# Designing a minibinder against a putative pre-16S rRNA nuclease

The target is a putative pre-16S rRNA nuclease from the Microgenomates group.

Target sequence: MLLGIDYGLRNIGLAVSEGDFATPIGTVKVKNVKEALTAVSQIVSKWDISKIVVGVSEGKSKASALAFGTKLKSMLTLPLDYIDETLSSHEARTLRTKNRLEKDKEHAQAAAVILQRWLDSRSEI

Starting binder: SEARREWESFSPAEQRRLIREVRRSPDRRLVRRLRPRLMVLEGQVEQAEAAAAGDDDGGGPRIEFSVDAFPDPDAFFQILADAARAAQ

Modelled complex:
């Protein structure tokens, strides 16, 4: 199963796929990168994850997402790729301003978009 | 939706039994498509069981599972309701 991650300093969005379609699964609230690594490691074991995809966007979160991915890759010895969220940040910004009431859904759905974009980019079809 | 309300009315033990029944369906393509969603429900059931047992001393971060983030969650719960009736 593949794991998509919307990494943030305080909230981690999560999605999974059996190979064709990304499914949003939930969010983890974290205080630091150690808690984020712990949470993802538990998911990788319980959900039998074989590949990780991390979203990376321009701005303040880019360096921390890359550092997180580097640490994950060294800990889990799994294939890990990045997806550039910057191309869709205009669309995501518009949706985000409308969905103040359910922020936790927003992070899980963002992770599904990240993973689905990787799935779509992998195929010439 | 009525199917979602029916699901929510079941005990955690009944919910786990229903998840197992869906996993055992002979329609293997359907089960494969539903597997991520079933795993989310299973996670919610496990958390509800832990809360009922008063076992909330677990350190570390918890996943806040969200069925509302699924595309068309009412259709998913209808499949569960249909599986429950077929098992009778």
């Amino acid at each position: 199963m593949l794991l998509g991650i919307d990494y943030g300093l305080r909230n981690i969005g999560l999605a999974v796929s059996e190979g064709d379609f990304a499914t949003p699964i939930g969010t983890v609230k974290v205080k630091n990168v150690k808690e984020a690594l712990t949470a993802v490691s538990q998911i990788v074991s319980k959900w039998d994850i074989s590949k990780i995809v991390v979203g990376v966007s321009e701005g303040k979160s880019k360096a921390s997402a890359l550092a997180f991915g580097t640490k994950l890759k060294s800990m889990l010895t799994l294939p890990l790729d990045y997806i550039d969220e910057t191309l869709s940040s205009h669309e995501a910004r518009t949706l985000r301003t409308k969905n103040r009431l359910e922020k936790d859904k927003e992070h899980a759905q963002a992770a599904a978009v990240i993973l689905q974009r990787w799935l779509d980019s992998r195929s010439e079809i | 939706s009525e199917a979602r309300r029916e699901w929510e009315s079941f005990s955690p033990a009944e919910q786990r039994r229903l998840i197992r029944e869906v996993r055992r369906s002979p329609d293997r393509r359907l089960v494969r498509r539903l597997r991520p969603r079933l795993m989310v429900l299973e996670g919610q059931v496990e958390q509800a069981e832990a809360a009922a047992a008063g076992d909330d001393d677990g350190g570390g971060p918890r996943i806040e599972f969200s069925v509302d983030a699924f595309p068309d969650p009412d259709a998913f719960f209808q499949i569960l309701a249909d599986a429950a009736r077929a098992a009778q």

All structures and effects on binding described here are computer predictions, not measurements.

## Step 1: Binder positions 65 and 70

Isoleucine in place of Phe65, with tyrosine in place of Phe70: probably a much worse binder. These loop phenylalanines originally rest against the target's Trp47 and Thr23, respectively. The variant cannot be placed reliably on the target, so its contacts are unknown, and neither mutation can be singled out. The starting design stays.

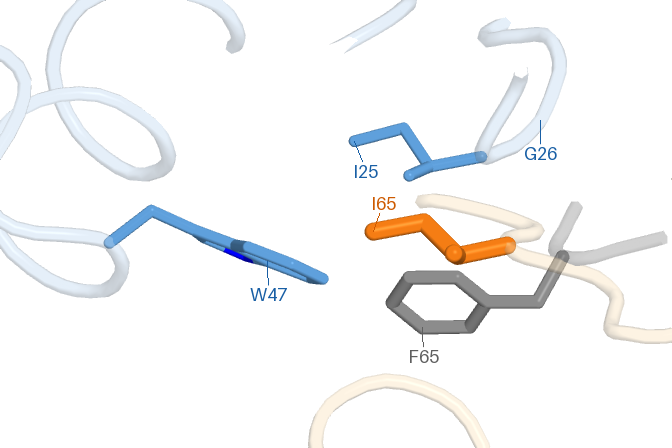
Isoleucine in place of Phe65 near the target's Ile25, Gly26 and Trp47, with the old side chain gray, the new one orange and target residues blue. Here and below, any dashes link polar atoms that lie close in one sampled model; only those that persist from model to model count as bonds in the text.

## Step 2: Binder position 64

Binding-wise, the variant with leucine in place of Glu64 is predicted to be essentially unchanged. Leucine removes a negative charge near the target's Asp104 and touches its Lys29, while the loop's backbone hydrogen bond to target Thr27 persists. That bond may matter more than the side chain. The mutation is not kept.

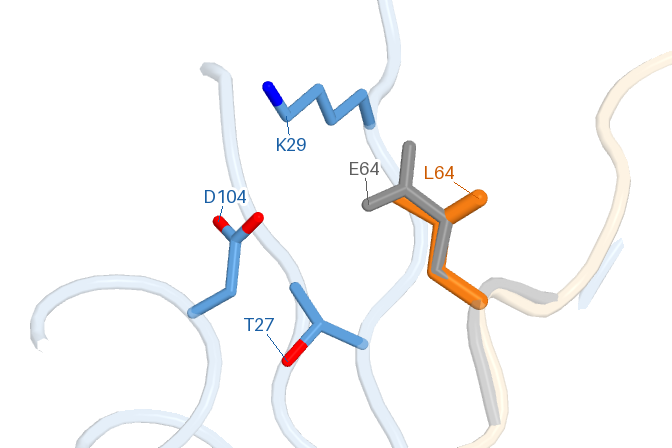
Leucine in place of Glu64, with the target's Thr27, Lys29 and Asp104.

## Step 3: Binder positions 37 and 66

If we introduce histidine in place of Arg37 and asparagine in place of Ser66, we can expect tighter binding. In helix 3, histidine settles against the target's Thr23, which arginine only grazed. Asparagine preserves the loop's backbone hydrogen bond to target Ile25. The binder's Arg35 and Ile63 also gain contacts with target Met1 and Trp47, respectively. A snugger fit may explain the gain, though the credit cannot be divided. Both mutations are carried forward.

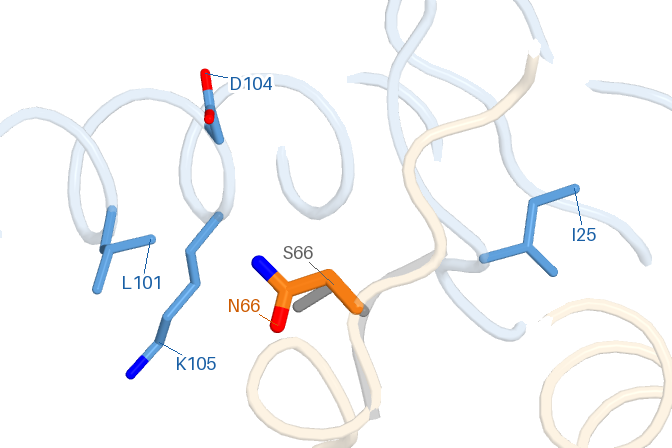
Asparagine in place of Ser66, with the target's Ile25, Asp104 and Lys105.

## Step 4: Binder positions 35 and 65

The predicted verdict on tryptophan in place of both Arg35 and Phe65 is sharply reduced binding. Trp35 still touches the target's Glu18, but lacks arginine's salt bridge to it and the contact with target Met1. Trp65 reaches target Ile25 as well as Trp47, yet the binder's Ile63 loses target Leu14 and Trp47. The missing charge, the added bulk or both could be responsible. Neither mutation is kept.

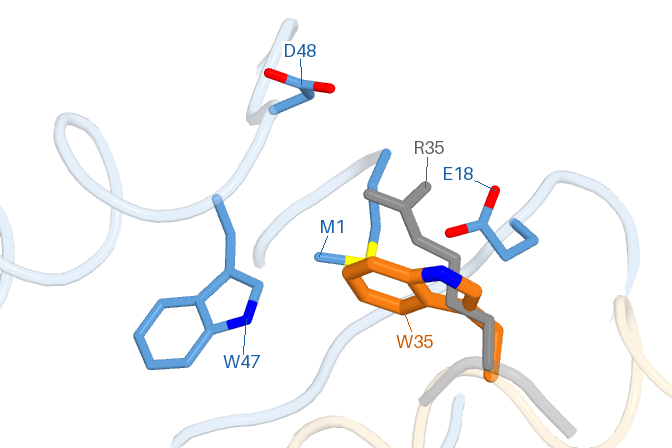
Tryptophan in place of Arg35, with the target's Met1, Glu18 and Trp47.

## Step 5: Binder position 64

With aspartate in place of Glu64, the modelled binder holds the target about as tightly as the best design so far does. The shorter side chain gives up a salt bridge to the target's Lys29 but also avoids its like-charged Asp104, and the backbone bond to target Thr27 survives. These effects may cancel, or both may be small. Glu64 stays.

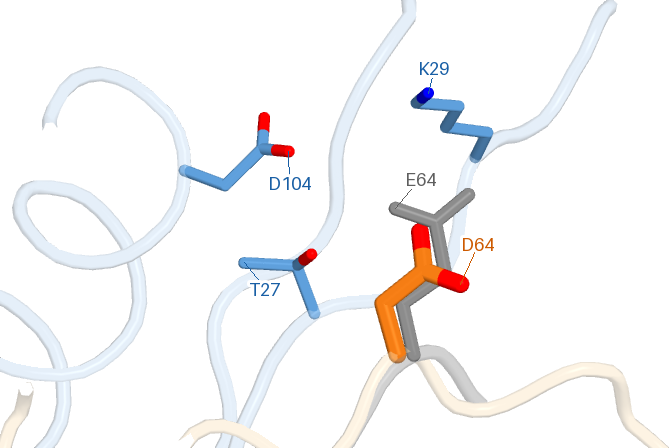
Aspartate in place of Glu64, with the target's Thr27, Lys29 and Asp104.

## Step 6: Binder position 43

If glutamate were put in place of Gly43, binding would probably be improved. Glycine makes no lasting contact from this spot in helix 3. Glutamate lies against the target's helical Lys46 and Trp47, forming a salt bridge with the first and a hydrogen bond with the second. Its carboxylate plausibly suits both the lysine's charge and the tryptophan's ring NH, and replacing glycine may also steady the helix. Glu43 joins the best design so far.

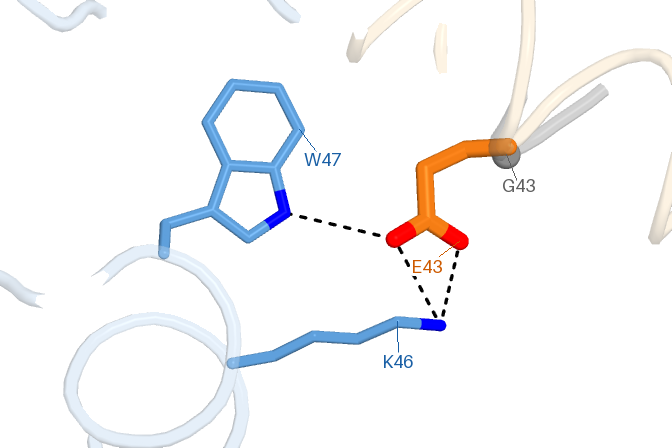
Glutamate in place of Gly43, with the target's Lys46 and Trp47.

## Step 7: Binder position 66

Tyrosine in place of Asn66: probably a far weaker binder. The backbone bond to the target's Ile25 remains, and the ring adds contacts with target Gly26, Thr27, Asp104 and Lys105, including a hydrogen bond to Thr27. However, the binder's His37, Met39 and Ala69 lose their links to target Thr23, Met1 and Gln109, respectively. Accommodating the ring may shift the binder out of position. Asn66 stays.

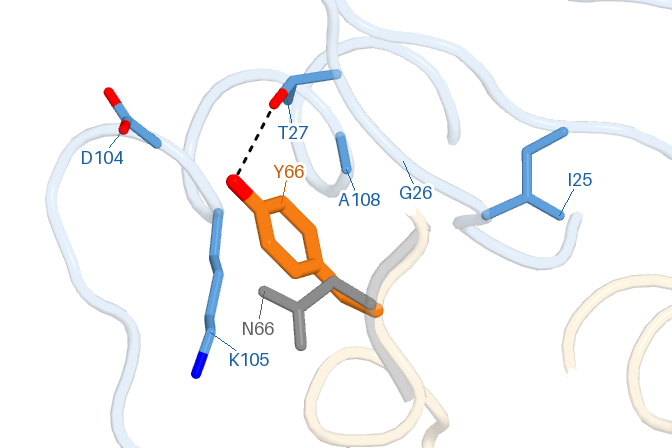
Tyrosine in place of Asn66, with the target's Ile25, Gly26, Thr27, Asp104 and Lys105.

## Step 8: Binder positions 64 and 65

Binding-wise, the variant with leucine in place of Glu64 and glycine in place of Phe65 is predicted to be severely impaired. Leu64 behaves as before, but glycine abandons the ring's hydrophobic contacts with the target's Ile25, Ile43 and Trp47. The binder's Glu43 also loses its hydrogen bond and close packing. Since Leu64 was neutral in step 2, the missing ring is the likelier cause. Both mutations are dropped.

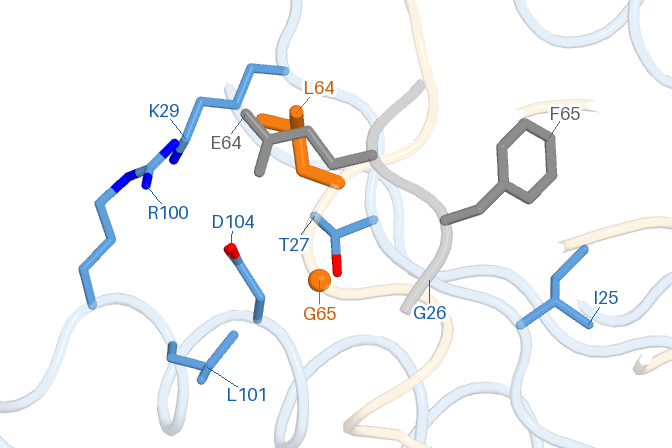
Leucine in place of Glu64 and glycine in place of Phe65, with the target's Ile25, Thr27, Lys29 and Asp104.

## Step 9: Binder positions 43 and 64

If we introduce leucine in place of Glu43 and alanine in place of Glu64, we can expect much looser binding. Leucine only brushes the target's Lys46 and can form neither glutamate's salt bridge nor its hydrogen bond to target Trp47. Alanine retains the backbone bond to target Thr27. Given the earlier tolerance at position 64, suspicion falls on Leu43, although it is not tested alone. Neither is kept.

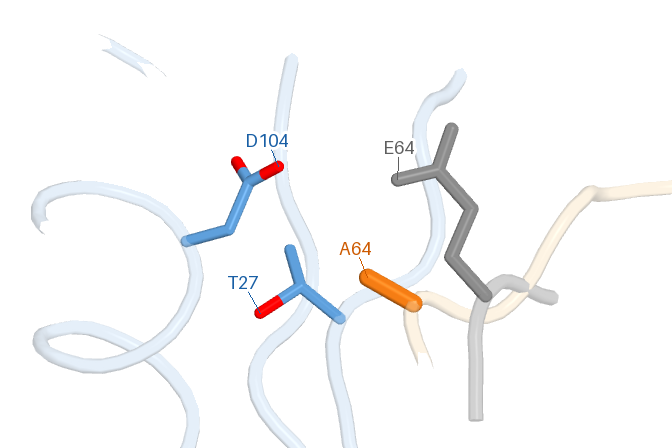
Alanine in place of Glu64, with the target's Thr27 and Asp104.

## Step 10: Binder positions 65 and 71

The computed verdict on arginine in place of Phe65, with valine in place of Pro71, is greatly reduced binding. No dependable bound arrangement emerges. Arginine's charge would presumably suit the target's hydrophobic Ile25, Ile43 and Trp47 poorly. Pro71 has no persistent target contact, but replacing it could loosen the loop. The pair is discarded.

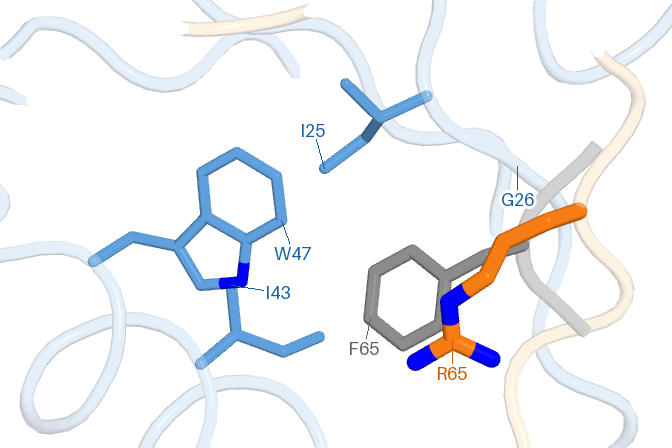
Arginine in place of Phe65, with the target's Ile25, Ile43 and Trp47.

## Step 11: Binder positions 64 and 81

With aspartate in place of Glu64 and phenylalanine in place of Ala81, the binder is predicted to hold on more tightly than the best design so far does. Aspartate keeps the backbone bond to the target's Thr27 and avoids its Asp104, but was neutral on an earlier design in step 5. Position 81, in helix 4, has no steady contact with the target before or after. The contacts therefore leave the gain unexplained. Both mutations are carried forward.

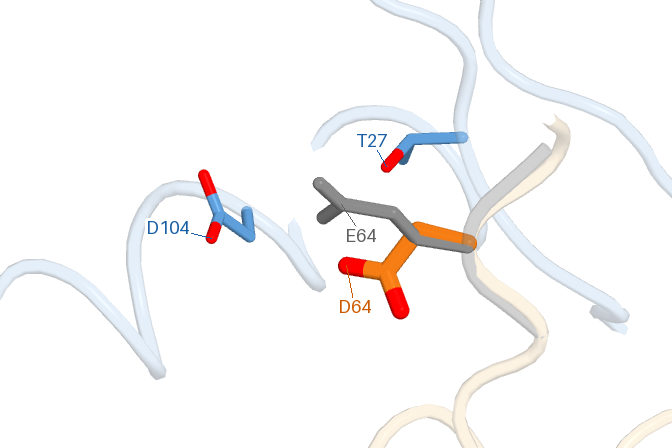
Aspartate in place of Glu64, with the target's Thr27 and Asp104.

## Step 12: Binder position 40

If phenylalanine were put in place of Val40, binding would probably be badly compromised. Valine, in helix 3, sits against Ile25 on a target strand, whereas the variant finds no convincing position on the target. Both side chains are hydrophobic, so the likely problem is a ring too large for the space. Val40 stays.

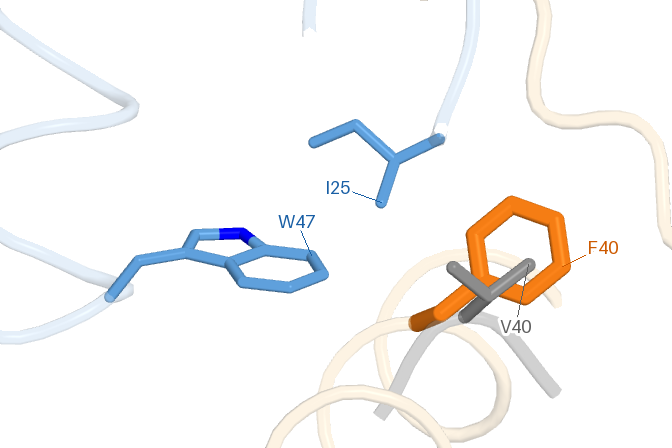
Phenylalanine in place of Val40, with the target's Ile25 and Trp47.

## Step 13: Binder positions 52 and 65

Aspartate in place of Ala52, with isoleucine in place of Phe65: probably a much poorer binder. Position 52, in helix 3, stays out of regular contact with the target. Ile65 still touches the target's Ile25 and Trp47, but the binder's Glu43 loses its hydrogen bond, and its Pro61 and Ile63 lose target Thr38 and Leu14. A branched side chain may support its neighbours less well than a flat ring, though aspartate could also disturb the helix. Neither is kept.

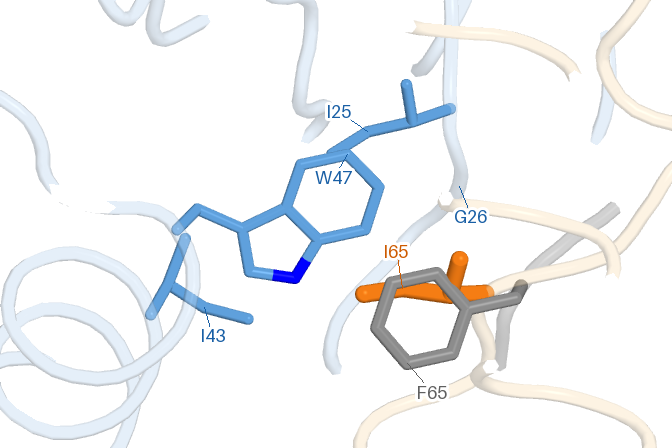
Isoleucine in place of Phe65, with the target's Ile25, Ile43 and Trp47.

## Step 14: Binder positions 39 and 64

Binding-wise, the variant with phenylalanine in place of Met39 and threonine in place of Asp64 is predicted to be strongly impaired. Like methionine, Phe39 reaches from helix 3 to the target's Met1 and Trp47, and Thr64 keeps the backbone bond to target Thr27. The contacts do not explain the drop. Flexible methionine may fit better than a rigid ring, but threonine cannot be cleared. Both are dropped.

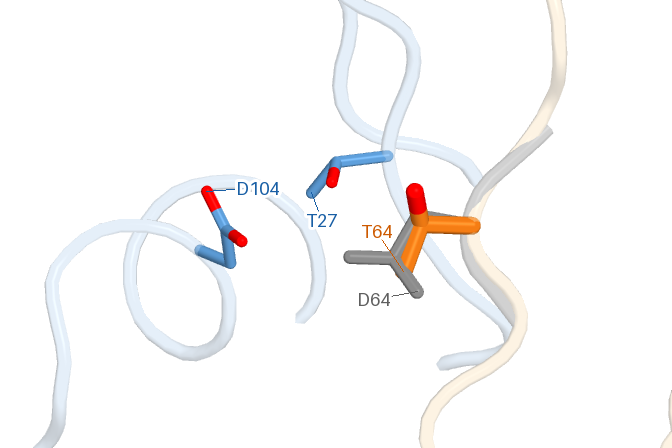
Threonine in place of Asp64, with the target's Thr27 and Asp104.

## Step 15: Binder position 23

If we introduce glutamate in place of Arg23, we can expect binding to hold steady. Neither side chain engages the target from this position in helix 2, which probably explains why reversing the charge matters so little. Arg23 stays.

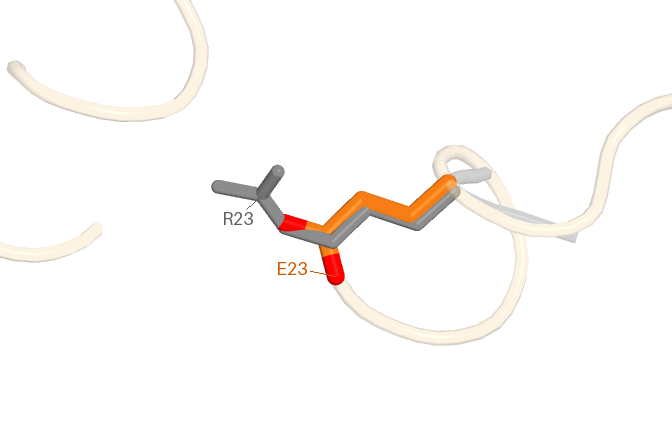
Glutamate in place of Arg23, with no target residue near enough to be drawn.

## Step 16: Binder positions 62 and 64

The predicted verdict on lysine in place of Arg62, with arginine in place of Asp64, is essentially unchanged binding. Either residue at loop position 62 only skims the target's Thr27 and Val28. Arg64 keeps the backbone bond and adds a salt bridge to target Asp104, perhaps worth little because water competes for such charges. Neither is kept.

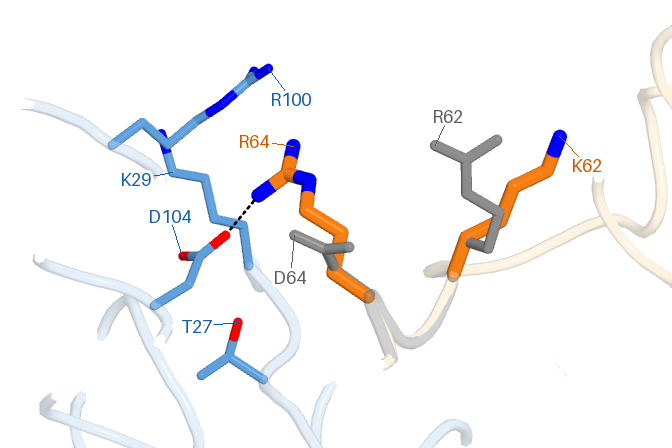
Lysine in place of Arg62 and arginine in place of Asp64, with the target's Thr27, Lys29 and Asp104.

## Step 17: Binder position 69

With tyrosine in place of Ala69, the modelled binder grips about as tightly as the best design so far does. This loop position gives up contact with the target's Pro24 and a backbone hydrogen bond to its Gln109. In exchange, tyrosine meets target Gly26, Thr27, Asp104, Lys105 and Ala108, and hydrogen-bonds to Thr27. The trade appears even, and Ala69 stays.

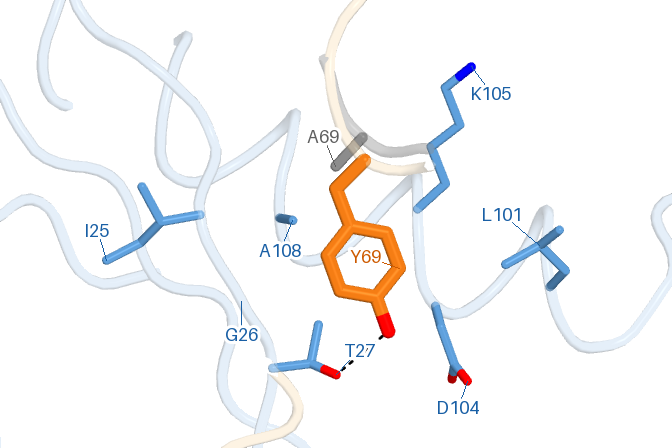
Tyrosine in place of Ala69, with the target's Gly26, Thr27, Asp104, Lys105 and Ala108.

## What this target wants from a binder

The best design overall comes from step 11 and carries His37, Glu43, Asp64, Asn66 and Phe81. It has a confidently modelled interface and is predicted to bind far better than the starting design.

Final binder: SEARREWESFSPAEQRRLIREVRRSPDRRLVRRLRPHLMVLEEQVEQAEAAAAGDDDGGGPRIDFNVDAFPDPDAFFQILFDAARAAQ

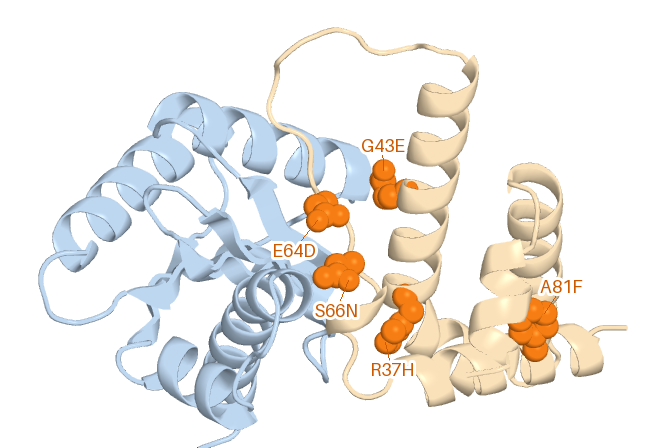
The final complex, with the target pale blue, the binder pale orange and side chains that differ from the start as orange spheres.

Along binder helix 3, the predictions favor glutamate at 43 to pair with the target's Lys46 and Trp47, and a compact hydrophobic residue at 40 against target Ile25. Less directly, they support Arg35 opposite target Glu18, His37 against target Thr23, and flexible Met39 against target Met1 and Trp47.

In the binder's loop, they favor keeping phenylalanine at 65 against the target's Ile25 and Trp47: every replacement fares far worse, though always alongside another mutation. Binder Ile63 adds hydrophobic packing with target Leu14, Val28 and Ile43. Binder positions 64 and 66 supply backbone hydrogen bonds to the target strand at Thr27 and Ile25. Position 64 accepts acidic, basic or hydrophobic side chains, while 66 appears to need a small one such as serine or asparagine.

The predictions argue against bulky rings at binder positions 40 and 66, and against giving up the carboxylate at 43 or the phenylalanine at 65. Extra contacts alone are a poor guide, since they can come at the expense of existing ones.